User: The target is a bacterial protein with a carboxymuconolactone decarboxylase-like domain, and the binder is a nanobody.

Target sequence: MTQDARPSGASIRQRVFGEANVQRKAPGDPFLAPFFETAIEHVWGGVWNRPGLELKYRSLVVVSVLAAIGQNEELKTHLRGALNLGWTADELREALLQISGYAGFPAAHEALRVLSEIVTQR

Starting nanobody: QLQLVESGGGLVQAGGSMRLSCAASRNINYIPVGWHRQAPGKQRELVAKISFENKEYADSVKGRFTISRDNTKNTVYLQMNSLKVEDTAVYYCAAQAASNKPDYWGQGTQVTVSS

Structure prediction before any mutation:
């Protein structure tokens, strides 16, 4: 089958981050537009929308990777997305604790600090 | 432990509006909270759920019901407009603290819609 009836990348991204949040973060930098267009098409429309793994669990993979590589601004965005998809703050704390044995305590500590800021609104 | 207390139920005429409240004993801004209902002789069904900033609705209530949360009051609301007799049920608040299914339930509030 050459035509895919799966949701668009934009609709999946909106489901993860919320409609209001997507509206507030509308692209403003035209220099970056090709990057964001590519991400919408390939990441969201090519991977996130695949059957076989539910969005909630895809988000857990993403937050784990971002934590491990120290991309804390993207991590903050995706931790908010994971909460939108139904993860609890306690479950996300356990997930970030889990990475300590594989990415090291400094990476886990930074990631937990980011989560703490979200759930305490600091 | 998390305690949930529903309020706001009662009798209303068809076409009317009603707002249910679910007050939590602690901060619920970061766990999923939903409204479920059970009509006589029917299974309990999810009506609306809020997960952080995400809101979901059963098809039977879309456009008529709105879920919202007041972060300062640890309270989740269900605004019910254009009520129908088939909306008559006991409405339960439920929260998911550590699982993919609700772990904590309120005792329920009766909503009766008369013709």
């Amino acid at each position: 089958m050459t035509q895919d009836a799966r949701p668009s990348g934009a609709s999946i991204r909106q489901r993860v981050f919320g409609e209001a949040n997507v509206q507030r973060k509308a692209p403003g930098d035209p220099f970056l537009a090709p990057f964001f267009e590519t991400a919408i098409e390939h990441v969201w429309g090519g991977v996130w929308n695949r059957p076989g793994l539910e969005l909630k669990y895809r988000s857990l993979v993403v937050v784990s990777v971002l934590a491990a590589i120290g991309q804390n601004e993207e991590l903050k965005t995706h931790l908010r997305g994971a909460l939108n998809l139904g993860w609890t703050a306690d479950e996300l704390r356990e997930a970030l604790l889990q990475i300590s044995g594989y990415a090291g305590f400094p990476a886990a500590h930074e990631a937990l600090r980011v989560l703490s800021e979200i759930v305490t609104q600091r | 432990q998390l305690q949930l207390v529903e309020s706001g139920g009662g009798l209303v005429q068809a076409g009317g509006s009603m707002r249910l409240s679910c007050a939590a004993s602690r901060n619920i801004n970061y766990i999923p909270v939903g409204w479920h209902r059970q009509a006589p002789g029917k299974q309990r069904e999810l009506v609306a759920k809020i997960s952080f900033e995400n809101k979901e609705y059963a098809d039977s209530v879309k456009g008529r019901f709105t879920i919202s949360r007041d972060n300062t009051k640890n309270t989740v609301y269900l605004q019910m407009n254009s009520l129908k007799v088939e909306d008559t049920a006991v409405y339960y608040c439920a929260a998911q603290a550590a699982s993919n299914k609700p772990d904590y339930w309120g005792q329920g509030t009766q909503v009766t819609v008369s013709s």

Where do they meet?

Model: The site spans several target helices and a connecting loop. The nanobody's CDR1 loop lies against target Gly86, Thr88, Ala89, Ile118 and Val119, CDR2 meets Arg80, Leu83 and Asn84, and CDR3 reaches Lys56. Numbering is sequential along each chain, with no antibody scheme applied. All structures and binding outcomes here are computed predictions, not measurements. The starting nanobody serves as the working design until a mutant outranks it.

User: Binder Tyr30, in CDR1, rests on target Val119, hydrogen-bonds to the Ile118 backbone and pairs backbone to backbone with Ala89. Say whether Tyr30→Ile hurts or helps binding.

Model: It is predicted to hurt. The mutant has no reliable placement on the target, so its contacts are unknown. A shorter, branched side chain may be a poor substitute for the flat ring.

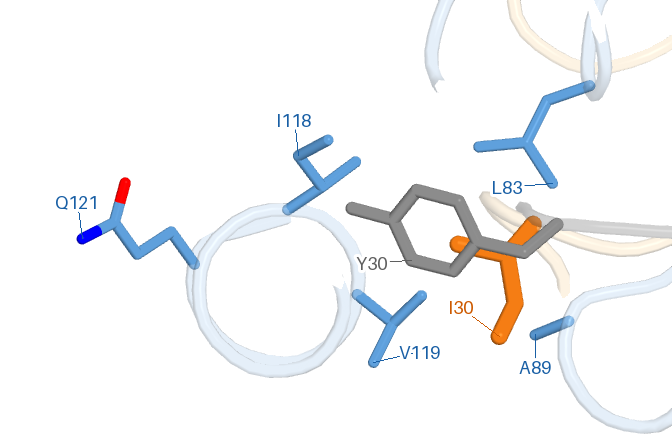
Tyr30→Ile, with the old side chain in gray, the new one in orange, and target residues including Ala89, Ile118 and Val119 in blue. Here and below, any dashes link polar atoms that lie close in one sampled model; the text counts only contacts that most of the models share.

User: In CDR2, the backbone of binder Glu53 hydrogen-bonds to target Asn84. Is the combination Tyr30→Ile/Glu53→Ser harmful or helpful?

Model: Harmful, the predictions suggest, and again the pose is uncertain. Isoleucine is already unfavorable alone, so this shows only that serine fails to rescue it.

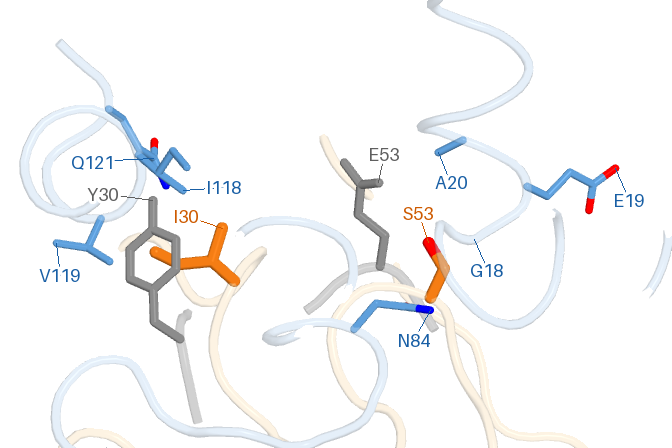
Tyr30→Ile/Glu53→Ser, with target residues including Gly18, Asn84, Ile118 and Val119.

User: What does Tyr30→Met/Glu53→Leu, replacing the same partners of target Val119 and Asn84, do to affinity?

Model: It lowers predicted affinity, and no dependable complex emerges. Flexible methionine may lack the ring's shape, and leucine removes a charge, but their effects cannot be separated.

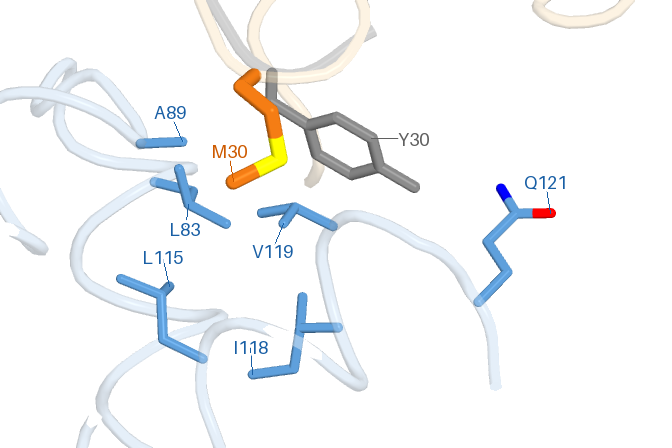
Tyr30→Met, overlaid on the earlier design's pose, near target Leu83, Ala89, Ile118 and Val119.

User: Binder Ile28, in CDR1, has no consistent target contact, while Ser51, in CDR2, sits against target Asn84. Would Ile28→Val/Ser51→Asn be preferred over the working design?

Model: No, the working design is expected to bind better. The mutant cannot be placed with confidence. Asparagine might crowd target Asn84, or valine might change how CDR1 is supported.

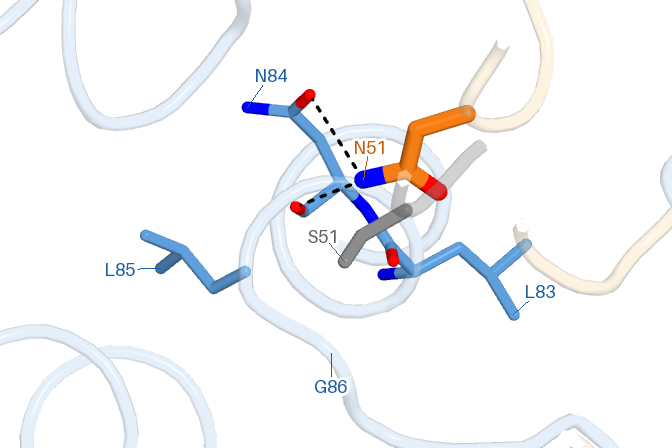
Ser51→Asn beside target Leu83, Asn84, Leu85 and Gly86.

User: Binder Asn100, in CDR3, hydrogen-bonds to target Lys56. Does Asn100→Tyr hurt or help binding?

Model: It hurts predicted binding and leaves the pose unresolved. A bulky ring may not fit where the small amide meets the lysine.

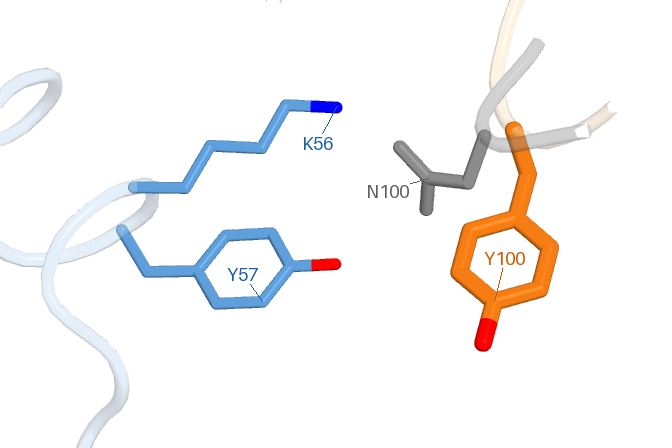
Asn100→Tyr beside target Lys56 and Tyr57.

User: Binder Phe52, in CDR2, lies across target Arg80, Leu83 and Asn84, next to Glu53 and its backbone bond. Is Phe52→Tyr/Glu53→Ile harmful or helpful?

Model: Harmful, going by the modelling, with no trustworthy pose to inspect. Losing a negative charge near target Arg80 could matter, though this pair alone cannot assign the blame.

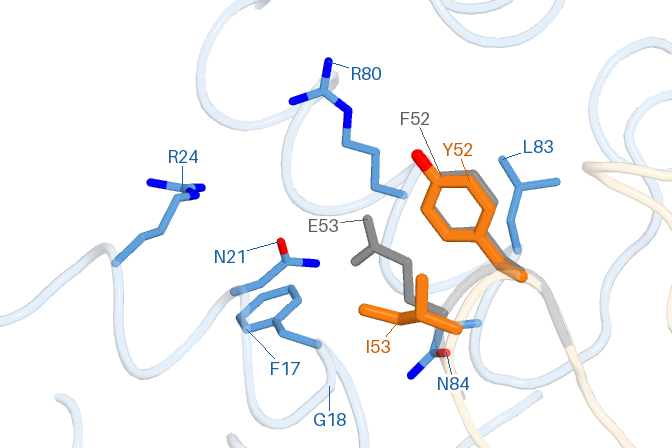
Phe52→Tyr/Glu53→Ile, with target residues including Asn21, Arg80, Leu83 and Asn84.

User: Binder Glu56, in CDR2, makes no lasting contact with the target. What does Glu56→Asp do to affinity?

Model: It raises predicted affinity, and this mutant becomes the working design. Asp56 forms a salt bridge with target Arg15. Binder Asn54 gains a hydrogen bond to the Arg15 backbone, and Tyr30 gains one to the target's Val119 backbone, while Ser51 eases away from Asn84. Aspartate carries the same charge on a shorter, less flexible arm, which probably positions it better for the arginine.

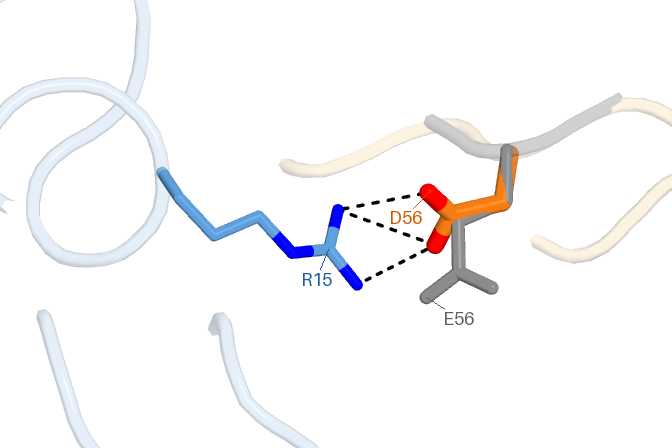
Glu56→Asp beside target Arg15.

User: Binder Phe52 still covers target Arg80, Leu83 and Asn84. Would Phe52→Tyr alone be preferred over the new working design?

Model: No, neither is predicted to bind better, so phenylalanine stays. Tyrosine covers the same residues, suggesting that the ring matters and the hydroxyl is merely tolerated. Binder Ser51 regains its contact with target Asn84, while binder Glu53 loses a salt bridge that it makes to target Arg80 in the working design.

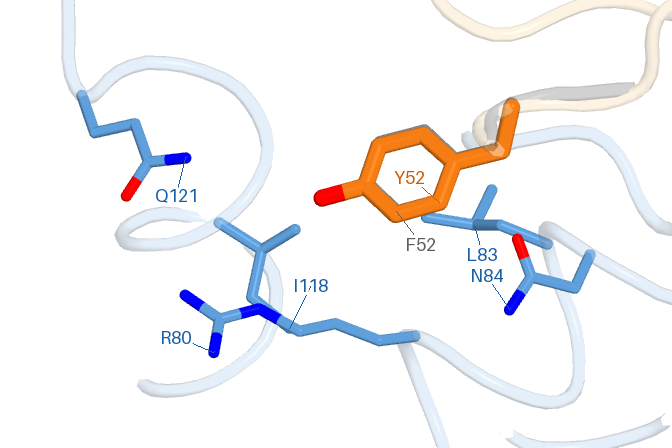
Phe52→Tyr, with target residues including Arg80, Leu83 and Asn84.

User: Binder Asn54 nestles against target Asn84 and hydrogen-bonds to the backbones of Arg15 and Asn84, while Asp56 pairs with Arg15. Is Asn54→Glu/Asp56→Glu harmful or helpful?

Model: Very harmful, according to the predictions, and no convincing pose remains. The pair undoes the favorable aspartate and removes an amide. Glutamate's side chain cannot donate hydrogen bonds to backbone carbonyls as asparagine's can, which plausibly adds to the loss.

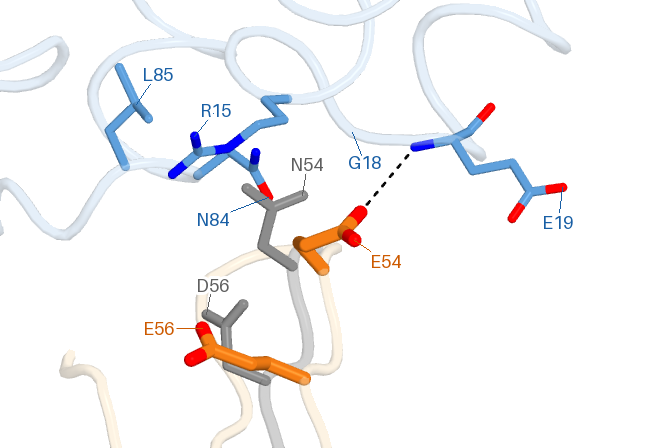
Asn54→Glu/Asp56→Glu, with target residues including Arg15, Glu19 and Asn84.

User: Binder Ser51 now only grazes target Leu83, Asn84 and Gly86. What does Ser51→Asp do to affinity?

Model: It sharply lowers computed affinity. Without a reliable pose the cause is uncertain, but a carboxylate here may be cut off from water and pressed toward backbone oxygens. A lightly touching position can still be restrictive.

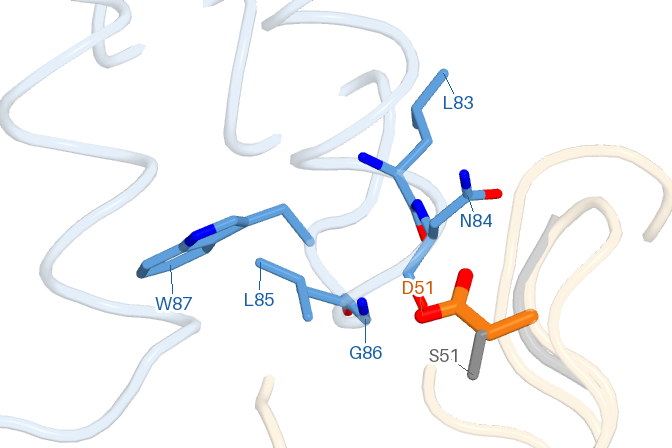
Ser51→Asp, overlaid on the earlier design's pose, beside the target stretch from Leu83 to Trp87.

User: Binder Tyr30 now leans on target Ala89 and Val119 and hydrogen-bonds to their backbones. Say whether Tyr30→Phe hurts or helps binding.

Model: It helps in the predictions, and Phe30 joins Asp56 in the working design. The hydrogen bond to Val119 goes, but the packing and the backbone bond with Ala89 remain, and the ring also contacts target Leu83. This largely nonpolar patch seems to suit a ring with no hydroxyl to accommodate.

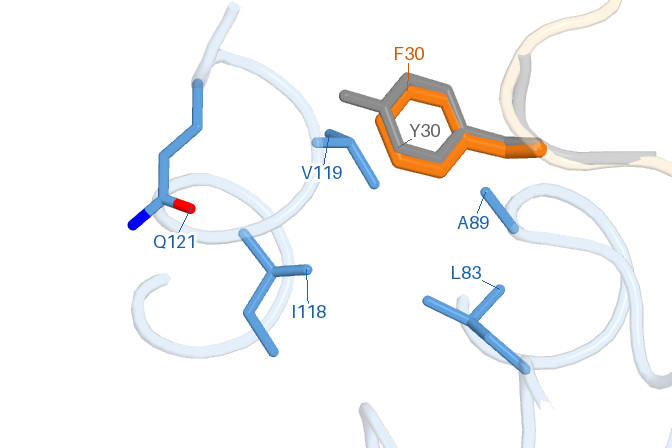
Tyr30→Phe among target Leu83, Ala89, Ile118, Val119 and Gln121.

User: With binder Phe52 against target Arg80, Leu83 and Asn84, and Asp56 paired with target Arg15, would Phe52→Asn/Asp56→Glu be preferred?

Model: No, the working design is predicted to bind far better. The mutant's placement is unclear. A small amide probably cannot replace the ring's broad surface, although glutamate at position 56 is already the less favored choice and may share responsibility.

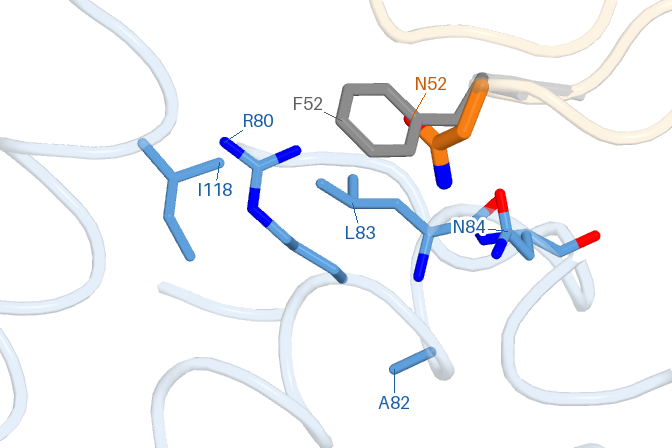
Phe52→Asn, overlaid on the earlier design's pose, near target Arg80, Leu83 and Asn84.

User: In CDR3, binder Gln96 and Ala97 each just brush target Thr88. Does Gln96→Arg/Ala97→Val hurt or help binding?

Model: It is predicted to help, and both mutations enter the working design. Arg96 forms a salt bridge with target Glu91 and hydrogen-bonds to the Gly86 backbone, apparently outweighing its closeness to the target's positive Lys56. Val97 only skims Thr88 and Glu91. The contacts suggest an electrostatic gain, but neither mutation appears alone, so the credit belongs to the pair.

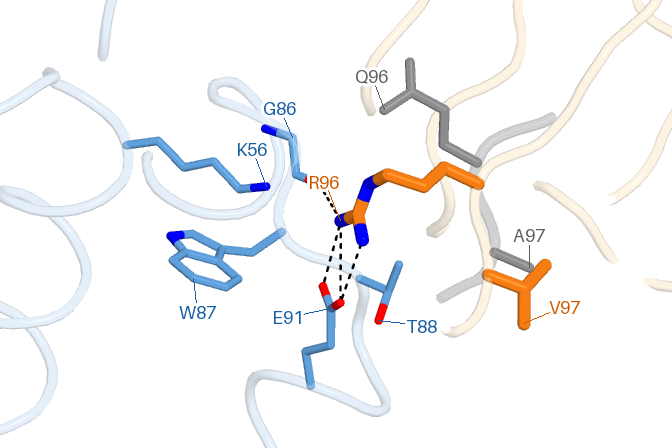
Gln96→Arg/Ala97→Val, with target Lys56, Gly86, Trp87, Thr88 and Glu91.

User: Binder Phe30 sits on target Leu83, Ala89 and Val119. Binder Glu53 now hydrogen-bonds to Asn21 and pairs with Arg80, besides its backbone bond to Asn84. Is Phe30→Tyr/Glu53→Ile harmful or helpful?

Model: Harmful, as modelled. Tyr30 keeps the backbone bond with target Ala89 but no longer packs against that residue. Ile53 retains its backbone bond and rests on target Asn84, but gives up the links to Asn21 and Arg80. Both the restored hydroxyl and the missing carboxylate could contribute.

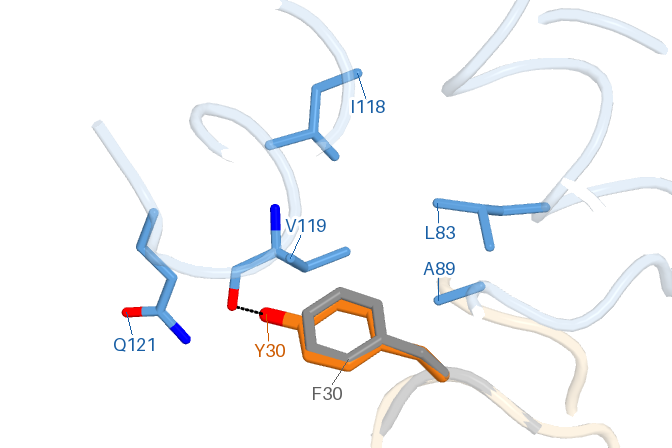
Phe30→Tyr, with target residues including Leu83, Ala89 and Val119.

User: Next to Phe30 on its nonpolar patch, binder Ile31 lies against target Thr88. What does Phe30→Val/Ile31→Trp do to affinity?

Model: It greatly lowers predicted affinity. Val30 still touches target Ala89 and Val119, but loses Leu83 and the backbone bond with Ala89. Trp31 stays on Thr88, and binder Phe52 picks up target Ile118. Valine may underfill the patch, and bulky tryptophan may shift the loop.

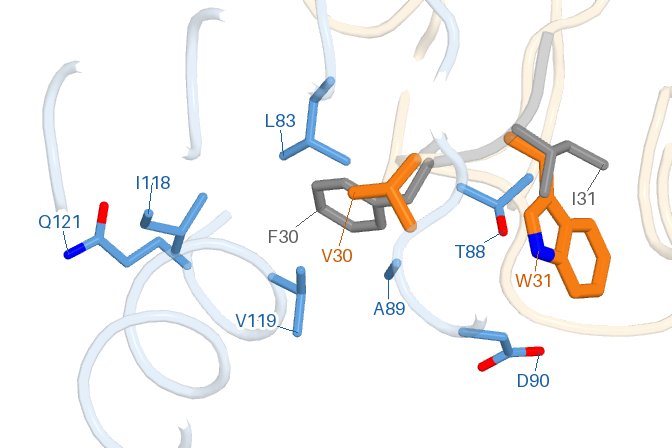
Phe30→Val/Ile31→Trp, with target residues including Leu83, Thr88, Ala89 and Val119.

User: Would Phe30→Ile alone, replacing the ring on target Leu83, Ala89 and Val119, be preferred over the working design?

Model: No, the working design is expected to bind much better. Ile30 still reaches Ala89 and Val119, but the Leu83 contact and the backbone bond disappear, and binder Ile31 comes off target Thr88. Being hydrophobic seems insufficient here, perhaps because the ring's reach and shape also keep CDR1 aligned.

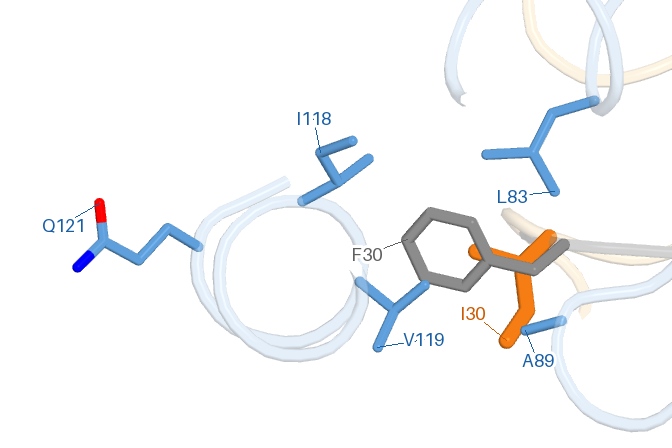
Phe30→Ile, with target residues including Leu83, Ala89 and Val119.

User: Which design ranks best overall?

Model: The one carrying Tyr30→Phe/Glu56→Asp/Gln96→Arg/Ala97→Val. It is predicted to bind far better than the start, with moderate confidence in its modelled interface.

Its sequence: QLQLVESGGGLVQAGGSMRLSCAASRNINFIPVGWHRQAPGKQRELVAKISFENKDYADSVKGRFTISRDNTKNTVYLQMNSLKVEDTAVYYCAARVASNKPDYWGQGTQVTVSS

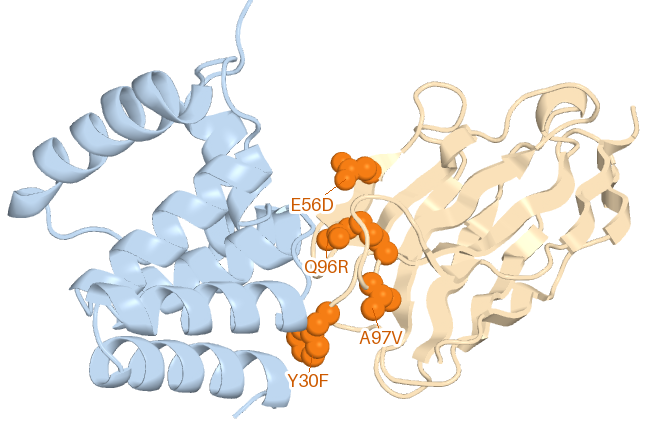
The whole final complex, with the target in pale blue, the binder in pale orange, and side chains that differ from the start as orange spheres.

User: What does this target want from a binder?

Model: The predictions favor aromatic packing supported by well-placed charges. At binder position 30 they prefer phenylalanine, covering target Leu83, Ala89 and Val119 while its backbone bonds with Ala89. At position 52, either phenylalanine or tyrosine serves against target Arg80, Leu83 and Asn84. Binder Ile31 and Pro32 add packing on the target loop at Thr88 and Gly86.

Around these, the favored binder offers a short acid at 56 for target Arg15, glutamate at 53 for Arg80 and Asn21, and asparagine at 54 for the Arg15 and Asn84 backbones. Arginine at 96, accompanied by valine at 97, reaches target Glu91 and Gly86. The evidence at 53, 54, 96 and 97 comes only from paired mutations, so those preferences are less certain.

The predictions argue against aliphatic side chains at binder position 30, aspartate in place of the small serine at 51, and tyrosine at 100. They also disfavor lengthening the acid at 56 and, more tentatively, giving up the ring at 52.